Target: an SDR family NAD(P)-dependent oxidoreductase from Bacilli, possibly a single domain of it: MNLDLRGKTALVTGSTSGIGKAIAASLAKEGASVIINGRRQEKVNQTIDELKGQFPEAVLQAAPYDLGTEKGCQSLLAAFPDGDI

Starting nanobody (VHH), numbered sequentially like the target: QVQLVETGGGLVQAGGSLRLSCAASGNISGALLLGWFRQAPGKQRELVAAIISRIVLVYADSVKGRFTISRDNTKGSVYLQMNSLKPEDTAVYYCAAELLDSDGRLEDYWGRGTQVTVSS

Predicted structure:
């Protein structure tokens, strides 16, 4: 069963490579707003640029935070306080 | 360390059904991402279906309405019900999981894959 995610925002952890990147791409193709997460700003920005090139109507936001640290998790919550996570 | 093992693959005629199962050697109940991917010969590995944050289901366009991903919350097992199979569904199917390990790193785990072959 597939959920319609238009108008919703999804955070995809570790979405600059691997499993997360593939899922983020699928969500962007479906019209969802996607928050791209990774430890490094450059890789997050690169992933956003690639996905925008593939899906020009996609709404993509950056979350360059290390979720393995308390500071990284706190930064994520501060940046996206309404979180549909 | 988690090991994922896929079962349920095989040869099936077009229009038929298969149910894939993914067993984990460790606890994947806390997995942030769970999914099924497939790779046909000469093609890139592609997402088939995923579960995000335990409740959001994602499907590739080519399998919507035919495939259903599910999980057993008590066992942490992941399943893929594949109905109305077509020859183009022929591929090696991989179970995959993303977890936050004890060192705080996001780690991807992949199974070895199970062959699904759909004949006309």
């Amino acid at each position: 069963m597939n959920l319609d995610l238009r108008g919703k925002t999804a955070l995809v952890t570790g979405s600059t490579s691997g499993i997360g990147k593939a899922i983020a791409a699928s969500l962007a193709k479906e019209g969802a707003s996607v928050i791209i997460n990774g430890r490094r700003q450059e890789k997050v920005n690169q992933t956003i640029d690639e996905l925008k090139g593939q899906f020009p109507e996609a709404v993509l936001q950056a979350a360059p935070y290390d979720l393995g640290t308390e500071k990284g998790c706190q930064s994520l919550l501060a940046a996206f306080p309404d979180g549909d996570i | 360390q988690v090991q994922l093992v896929e079962t349920g693959g095989g040869l099936v005629q077009a229009g038929g059904s298969l149910r894939l199962s993914c067993a984990a050697s460790g606890n994947i109940s806390g997995a942030l991402l769970l999914g099924w991917f497939r790779q046909a010969p000469g093609k890139q590995r592609e997402l088939v279906a995923a579960i995000i944050s335990r409740i959001v289901l994602v499907y590739a366009d080519s399998v919507k309405g035919r495939f259903t991903i599910s999980r057993d919350n008590t066992k942490g097992s992941v399943y893929l019900q594949m109905n109305s199979l077509k020859p183009e569904d022929t591929a090696v199917y991989y179970c995959a999981a993303e977890l936050l390990d004890s060192d705080g790193r996001l780690e991807d785990y992949w199974g070895r894959g199970t062959q699904v072959t759909v004949s006309s």

The structures and binding outcomes described here are all computed predictions, not measurements.

## Step 1: p.Leu33Ile

The replacement p.Leu33Ile in CDR1 is predicted to be tolerated, with no real change, so the starting design remains the parent. Leucine rests against target Val12, Ile19 and Ile23. Isoleucine keeps the two helix residues but loses Val12, while binder Asp61 comes against target Glu30. A similarly sized aliphatic group seems to serve this hydrophobic patch equally well.

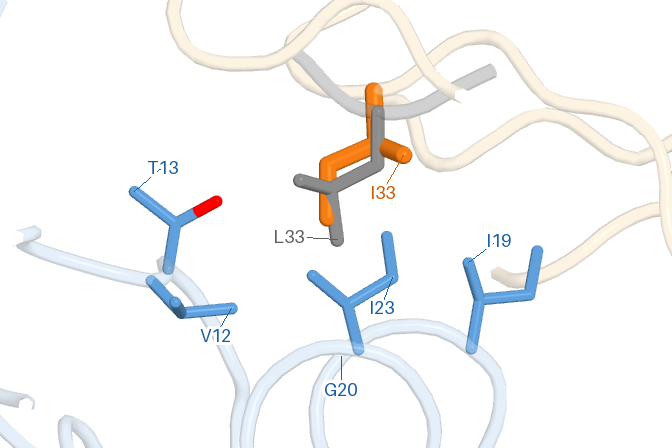
p.Leu33Ile near target Val12, Ile19 and Ile23, with the old side chain gray, the new one orange and target residues blue. Throughout, dashed lines are the polar contacts of just the one model drawn; the text goes by what most predictions agree on, which may be fewer bonds.

## Step 2: p.Tyr59Gly

In CDR2, p.Tyr59Gly is strongly disfavored by the calculation and is dropped. Tyrosine lies against target Asn2, whereas the glycine variant cannot be placed reliably. Glycine removes the side chain and frees the backbone, so the cost may involve the shape of CDR2 as well as the contact.

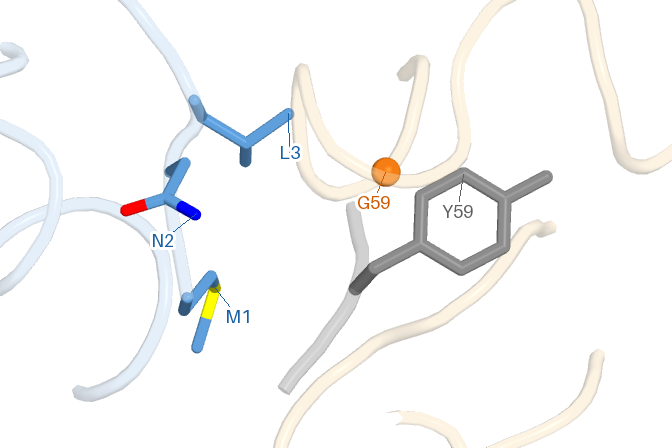
p.Tyr59Gly beside target Met1, Asn2 and Leu3.

## Step 3: p.Ser53Asn and p.Leu106Arg

Together, p.Ser53Asn in CDR2 and p.Leu106Arg in CDR3 are expected to hurt, and the parent stays. Ser53 only grazes target Ile85, and Leu106 rests on target Thr13. The variant has no dependable binding geometry. Arginine adds positive charge to a loop where binder Arg105 already approaches target Arg39, but either replacement could be responsible.

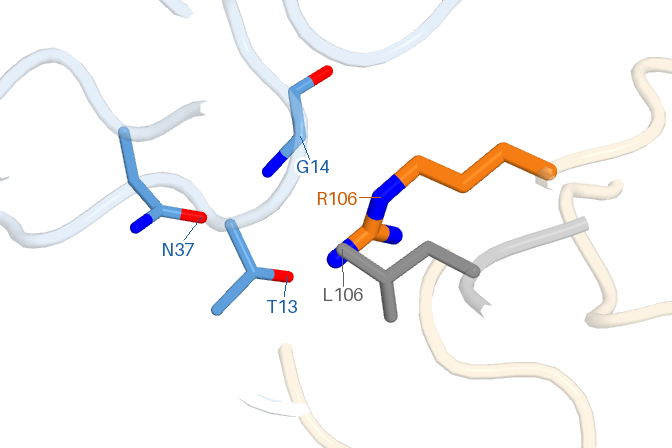
p.Leu106Arg with target Thr13, Gly14 and Asn37.

## Step 4: p.Asp108Val

The CDR3 replacement p.Asp108Val is predicted to destabilize the complex severely and is rejected. Aspartate touches target Ile19 and hydrogen-bonds to its backbone near the start of a helix, where exposed amide groups suit a carboxylate. Valine cannot make that bond, which probably explains why no clear arrangement emerges.

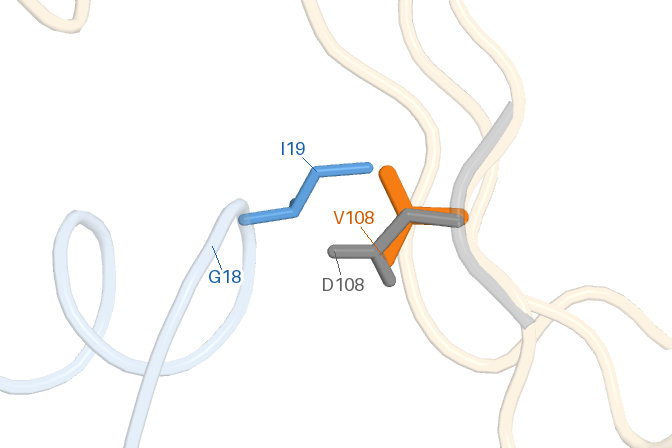
p.Asp108Val near target Gly18 and Ile19, with the variant laid onto the parent's pose.

## Step 5: p.Ile52Leu and p.Glu98Gln

With p.Ile52Leu in CDR2 and p.Glu98Gln in CDR3, the nanobody is predicted to bind more tightly, and this variant becomes the parent. Leu52 sits on target Ile23, as isoleucine did. Gln98 keeps glutamate's hydrogen bond to target Thr13 and adds bonds to the backbone of Thr13 and Gly14. An amide can donate as well as accept hydrogen bonds, which plausibly suits this loop, although neither replacement is tested alone.

Elsewhere, binder Leu100 gains contact with target Gly68. Binder Leu33 loses target Ile19, binder Leu106 loosens from target Thr13, and binder Lys64 gives up its salt bridge to target Glu30.

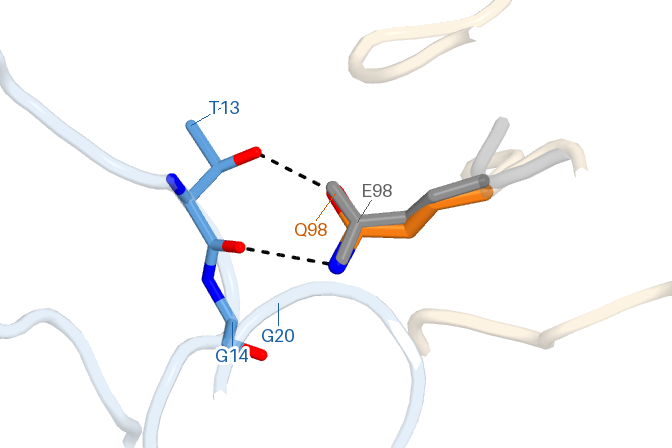
p.Glu98Gln with target Thr13, Gly14 and Gly20.

## Step 6: p.Leu106Tyr

The calculation is indifferent to p.Leu106Tyr in CDR3, and the parent is retained. Leucine now only brushes target Thr13 and Gly14, while tyrosine lies against both and hydrogen-bonds to target Asn37. There is room for a ring, but the added contacts bring no predicted benefit.

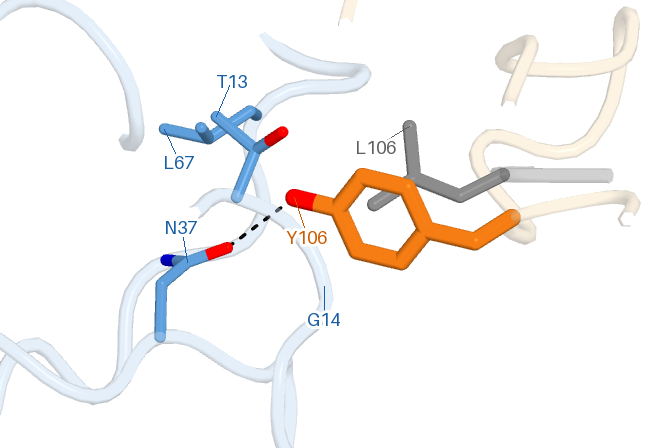
p.Leu106Tyr with target Thr13, Gly14, Asn37 and Leu67.

## Step 7: p.Tyr59Ile and p.Asp108Ile

Combining p.Tyr59Ile with p.Asp108Ile is predicted to be highly damaging, so neither is kept. In the parent, Tyr59 skims target Met1, Asn2 and Glu30, and Asp108 bonds to the backbone of target Ile19. The variant docks differently, with Ile59 forming a backbone-to-backbone hydrogen bond with target Thr9 and Ile108 meeting target Met1. Losing the aspartate anchor would fit step 4, though position 59 may contribute.

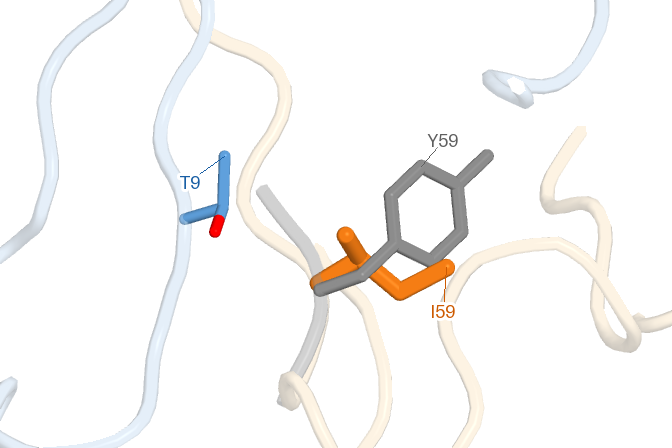
p.Tyr59Ile near target Thr9, with the old binder laid onto the new pose.

## Step 8: p.Leu57Ala and p.Tyr59Arg

The CDR2 pair p.Leu57Ala and p.Tyr59Arg leaves predicted binding essentially unchanged and is not adopted. Leu57 grazes target Asn2, while alanine has no lasting contact. Of tyrosine's light contacts, Arg59 retains only target Glu30. The aromatic ring thus appears dispensable here, and a long side chain may provide support that glycine could not.

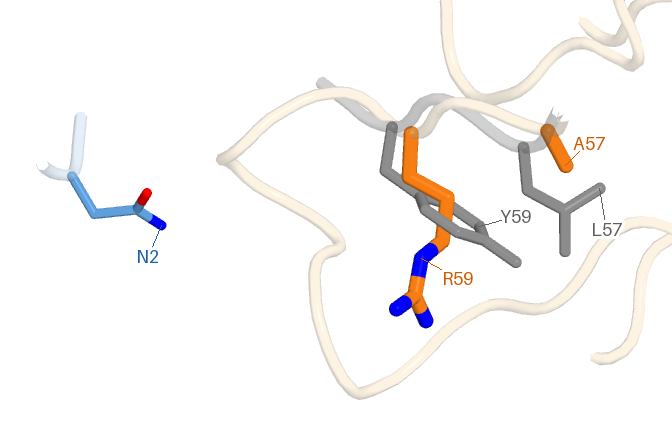
p.Tyr59Arg and p.Leu57Ala near target Asn2.

## Step 9: p.Val58Ser and p.Leu106Asp

A variant carrying p.Val58Ser in CDR2 and p.Leu106Asp is predicted to bind far more weakly and is discarded. Val58 nestles against target Leu5 and Leu27, and Leu106 lightly meets target Thr13 and Gly14. The variant's placement is uncertain. Serine is small and polar for a site between leucines, but its effect cannot be separated from that of the new charge.

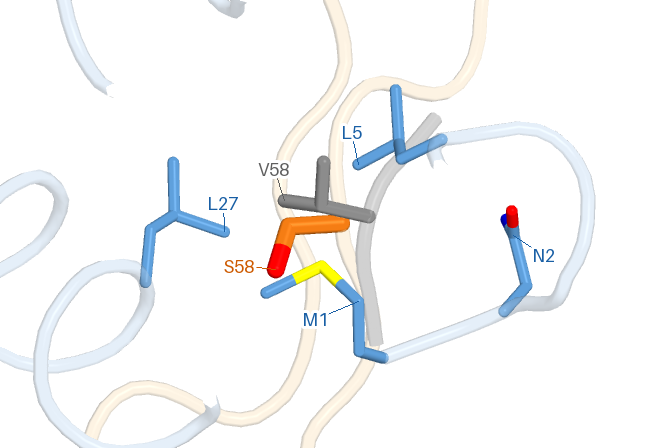
p.Val58Ser near target Leu5 and Leu27, with the variant laid onto the parent's pose.

## Step 10: p.Leu33Phe

On its own, p.Leu33Phe is expected to hurt badly, and leucine stays. It fits against target Val12 and Ile23, whereas phenylalanine yields no trustworthy complex. Since isoleucine is tolerated, the likely problem is a rigid ring too bulky for the space.

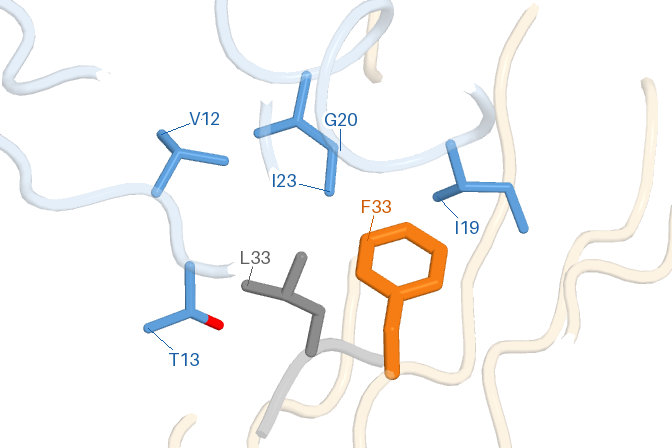
p.Leu33Phe with target Val12, Ile19 and Ile23.

## Step 11: p.Leu52Phe and p.Tyr59Thr

The calculation heavily disfavors p.Leu52Phe with p.Tyr59Thr, leaving the parent in place. Leu52 contacts target Ile23, and Tyr59 lightly touches target Met1, Asn2 and Glu30. No reliable pose is found for the pair. The ring may crowd the target helix, or the short threonine may support CDR2 poorly.

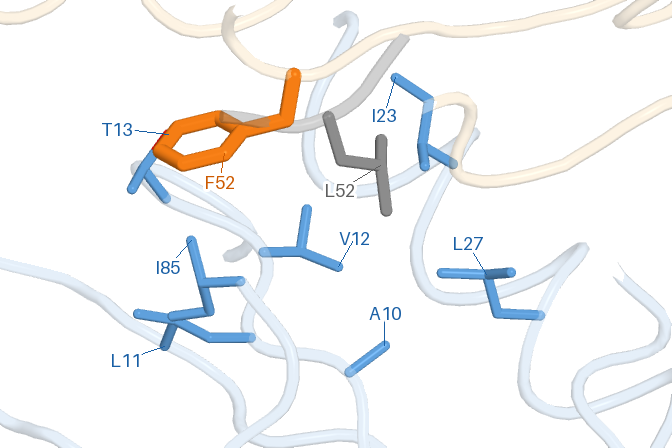
p.Leu52Phe among target Leu11, Val12, Ile23 and Leu27.

## Step 12: p.Val58Gly and p.Ala96Ile

Pairing p.Val58Gly with p.Ala96Ile in CDR3 is predicted to destabilize the complex greatly, and both are dropped. Glycine hardly reaches target Leu5 and Leu27, which valine covered. Ile96 contacts target Ile19, as alanine did, but the surrounding packing shifts. Binder Phe37 loses target Ile19 and gains Ile23, while binder Leu52 moves from target Ile23 to Leu11 and Thr13. A gap at 58, extra bulk at 96, or both could cause this.

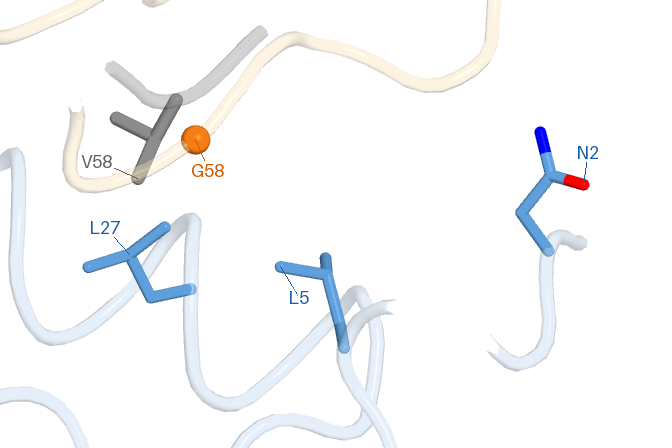
p.Val58Gly with target Asn2, Leu5 and Leu27.

## Step 13: p.Leu33Val and p.Gln98Asp

The replacements p.Leu33Val and p.Gln98Asp are jointly predicted to be very damaging and are not kept. The parent's Leu33 meets target Val12 and Ile23, and its Gln98 bonds to target Thr13 and Gly14. The variant lacks a well-defined pose. Both side chains are shorter and may fall short of their partners, and aspartate also lacks the amide donor.

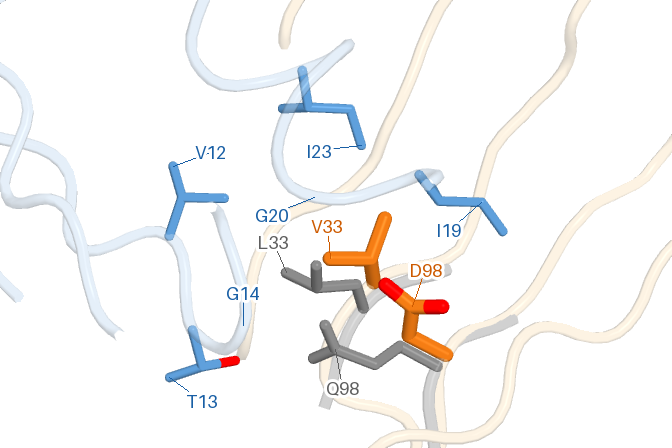
p.Leu33Val and p.Gln98Asp near target Val12, Thr13, Gly14 and Ile23.

## Step 14: p.Leu100Tyr and p.Arg105Gln

In CDR3, p.Leu100Tyr with p.Arg105Gln is expected to hurt considerably, so the parent stands. Tyr100 keeps leucine's contacts with target Leu67 and Gly68 and adds a hydrogen bond to the Leu67 backbone. Gln105 removes a like-charge pairing with target Arg39, which it only grazes. These apparently helpful changes do not explain the result.

Farther away, binder Leu33 trades target Val12 for Ile19, binder Leu47 trades target Ser26 for Ala22, and binder Val58 loses target Leu5. Binder Asp61 gains a salt bridge to target Lys29. This wider shift may outweigh the local gains.

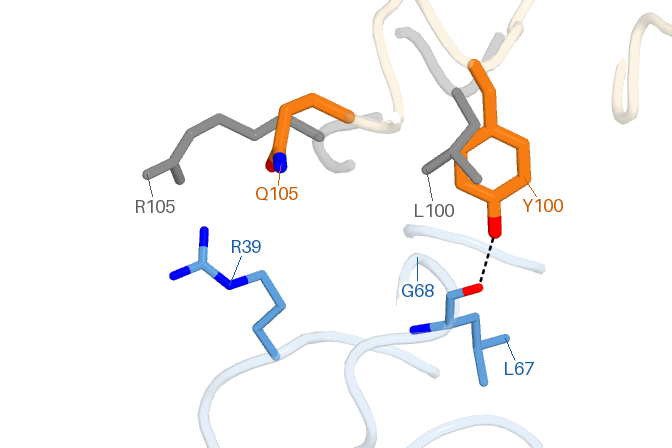
p.Leu100Tyr and p.Arg105Gln with target Arg39, Leu67 and Gly68.

## Step 15: p.Val58Ser and p.Gln98Thr

Much weaker binding is predicted for p.Val58Ser with p.Gln98Thr, and the pair is rejected. Val58 covers target Leu5 and Leu27, and Gln98 reaches target Thr13 and Gly14, but the variant cannot be positioned with confidence. Serine offers less hydrophobic surface and threonine less reach. Either could matter, consistent with steps 9, 12 and 13.

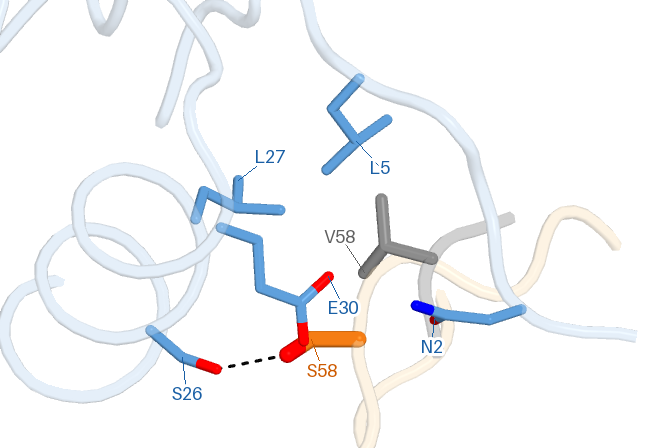
p.Val58Ser with target Leu5, Ser26, Leu27 and Glu30.

## Step 16: p.Val56Arg

The CDR2 replacement p.Val56Arg is predicted to stabilize the complex and enters the parent. Valine rests on target Ile85, whereas arginine hydrogen-bonds to the backbone of Thr9 in a target strand. A long hydrogen-bond donor plausibly suits this exposed backbone. The predicted gain comes even though binder Val58 loses target Leu5 and binder Leu100 loses target Gly68.

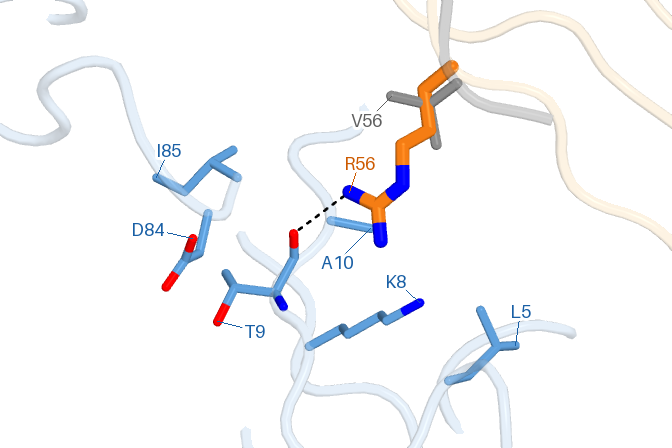
p.Val56Arg with target Lys8, Thr9, Asp84 and Ile85.

## Step 17: p.Leu33Ile

In this parent, p.Leu33Ile is expected neither to help nor to hurt, and leucine is retained. Isoleucine keeps target Ile23 and loses Val12, as in step 1. The bond from binder Arg56 to target Thr9 also disappears without evident cost, so that bond may not fully explain step 16.

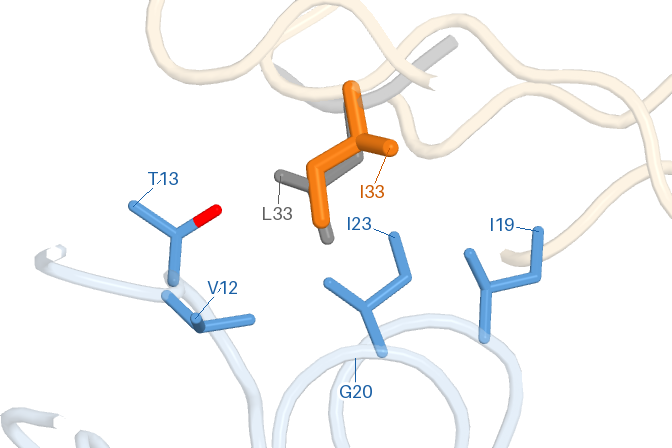
p.Leu33Ile with target Val12, Ile19 and Ile23.

## The resulting design

The best design is the step 16 variant, carrying p.Ile52Leu, p.Val56Arg and p.Glu98Gln. It is predicted to bind far more tightly than the starting nanobody, with moderate confidence in the modelled interface.

Final sequence: QVQLVETGGGLVQAGGSLRLSCAASGNISGALLLGWFRQAPGKQRELVAAILSRIRLVYADSVKGRFTISRDNTKGSVYLQMNSLKPEDTAVYYCAAQLLDSDGRLEDYWGRGTQVTVSS

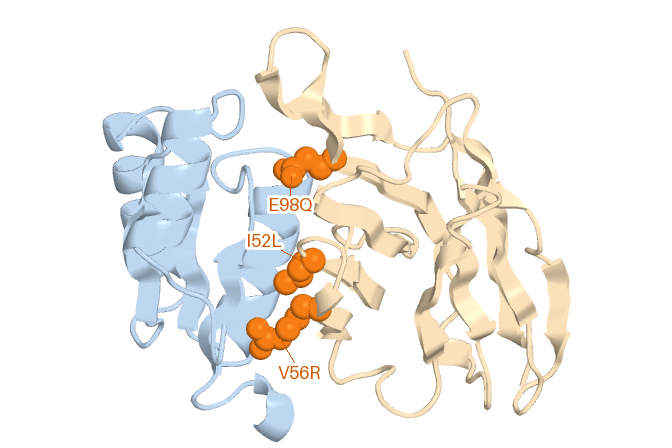
The whole final complex, with the target pale blue, the binder pale orange and side chains that differ from the start as orange spheres.

## What this target wants

The predictions favor close hydrophobic coverage of the target helix bearing Ile19, Ala22, Ile23 and Leu27. Binder Leu33, Leu52, Val58 and Ala96 supply it, alongside framework Phe37, Leu47 and Trp110, which were never varied. Position 33 takes leucine or isoleucine, and medium aliphatic residues also suit 52 and 58.

Around this core, the calculations favor polar side chains that reach target backbone: Asp108 at Ile19, Gln98 at Thr13 and Gly14, and Arg56 near Thr9. There is some latitude at the edges, where Tyr106 and the Ala57 and Arg59 pair are tolerated.

The clearest things to avoid are phenylalanine at 33, glycine at 59 and valine in place of Asp108. Shortening 58 or 98, putting a ring at 52 and charging 106 are also disfavored, though only in combination with other replacements. An added hydrogen bond or a removed charge clash does not by itself ensure tighter predicted binding.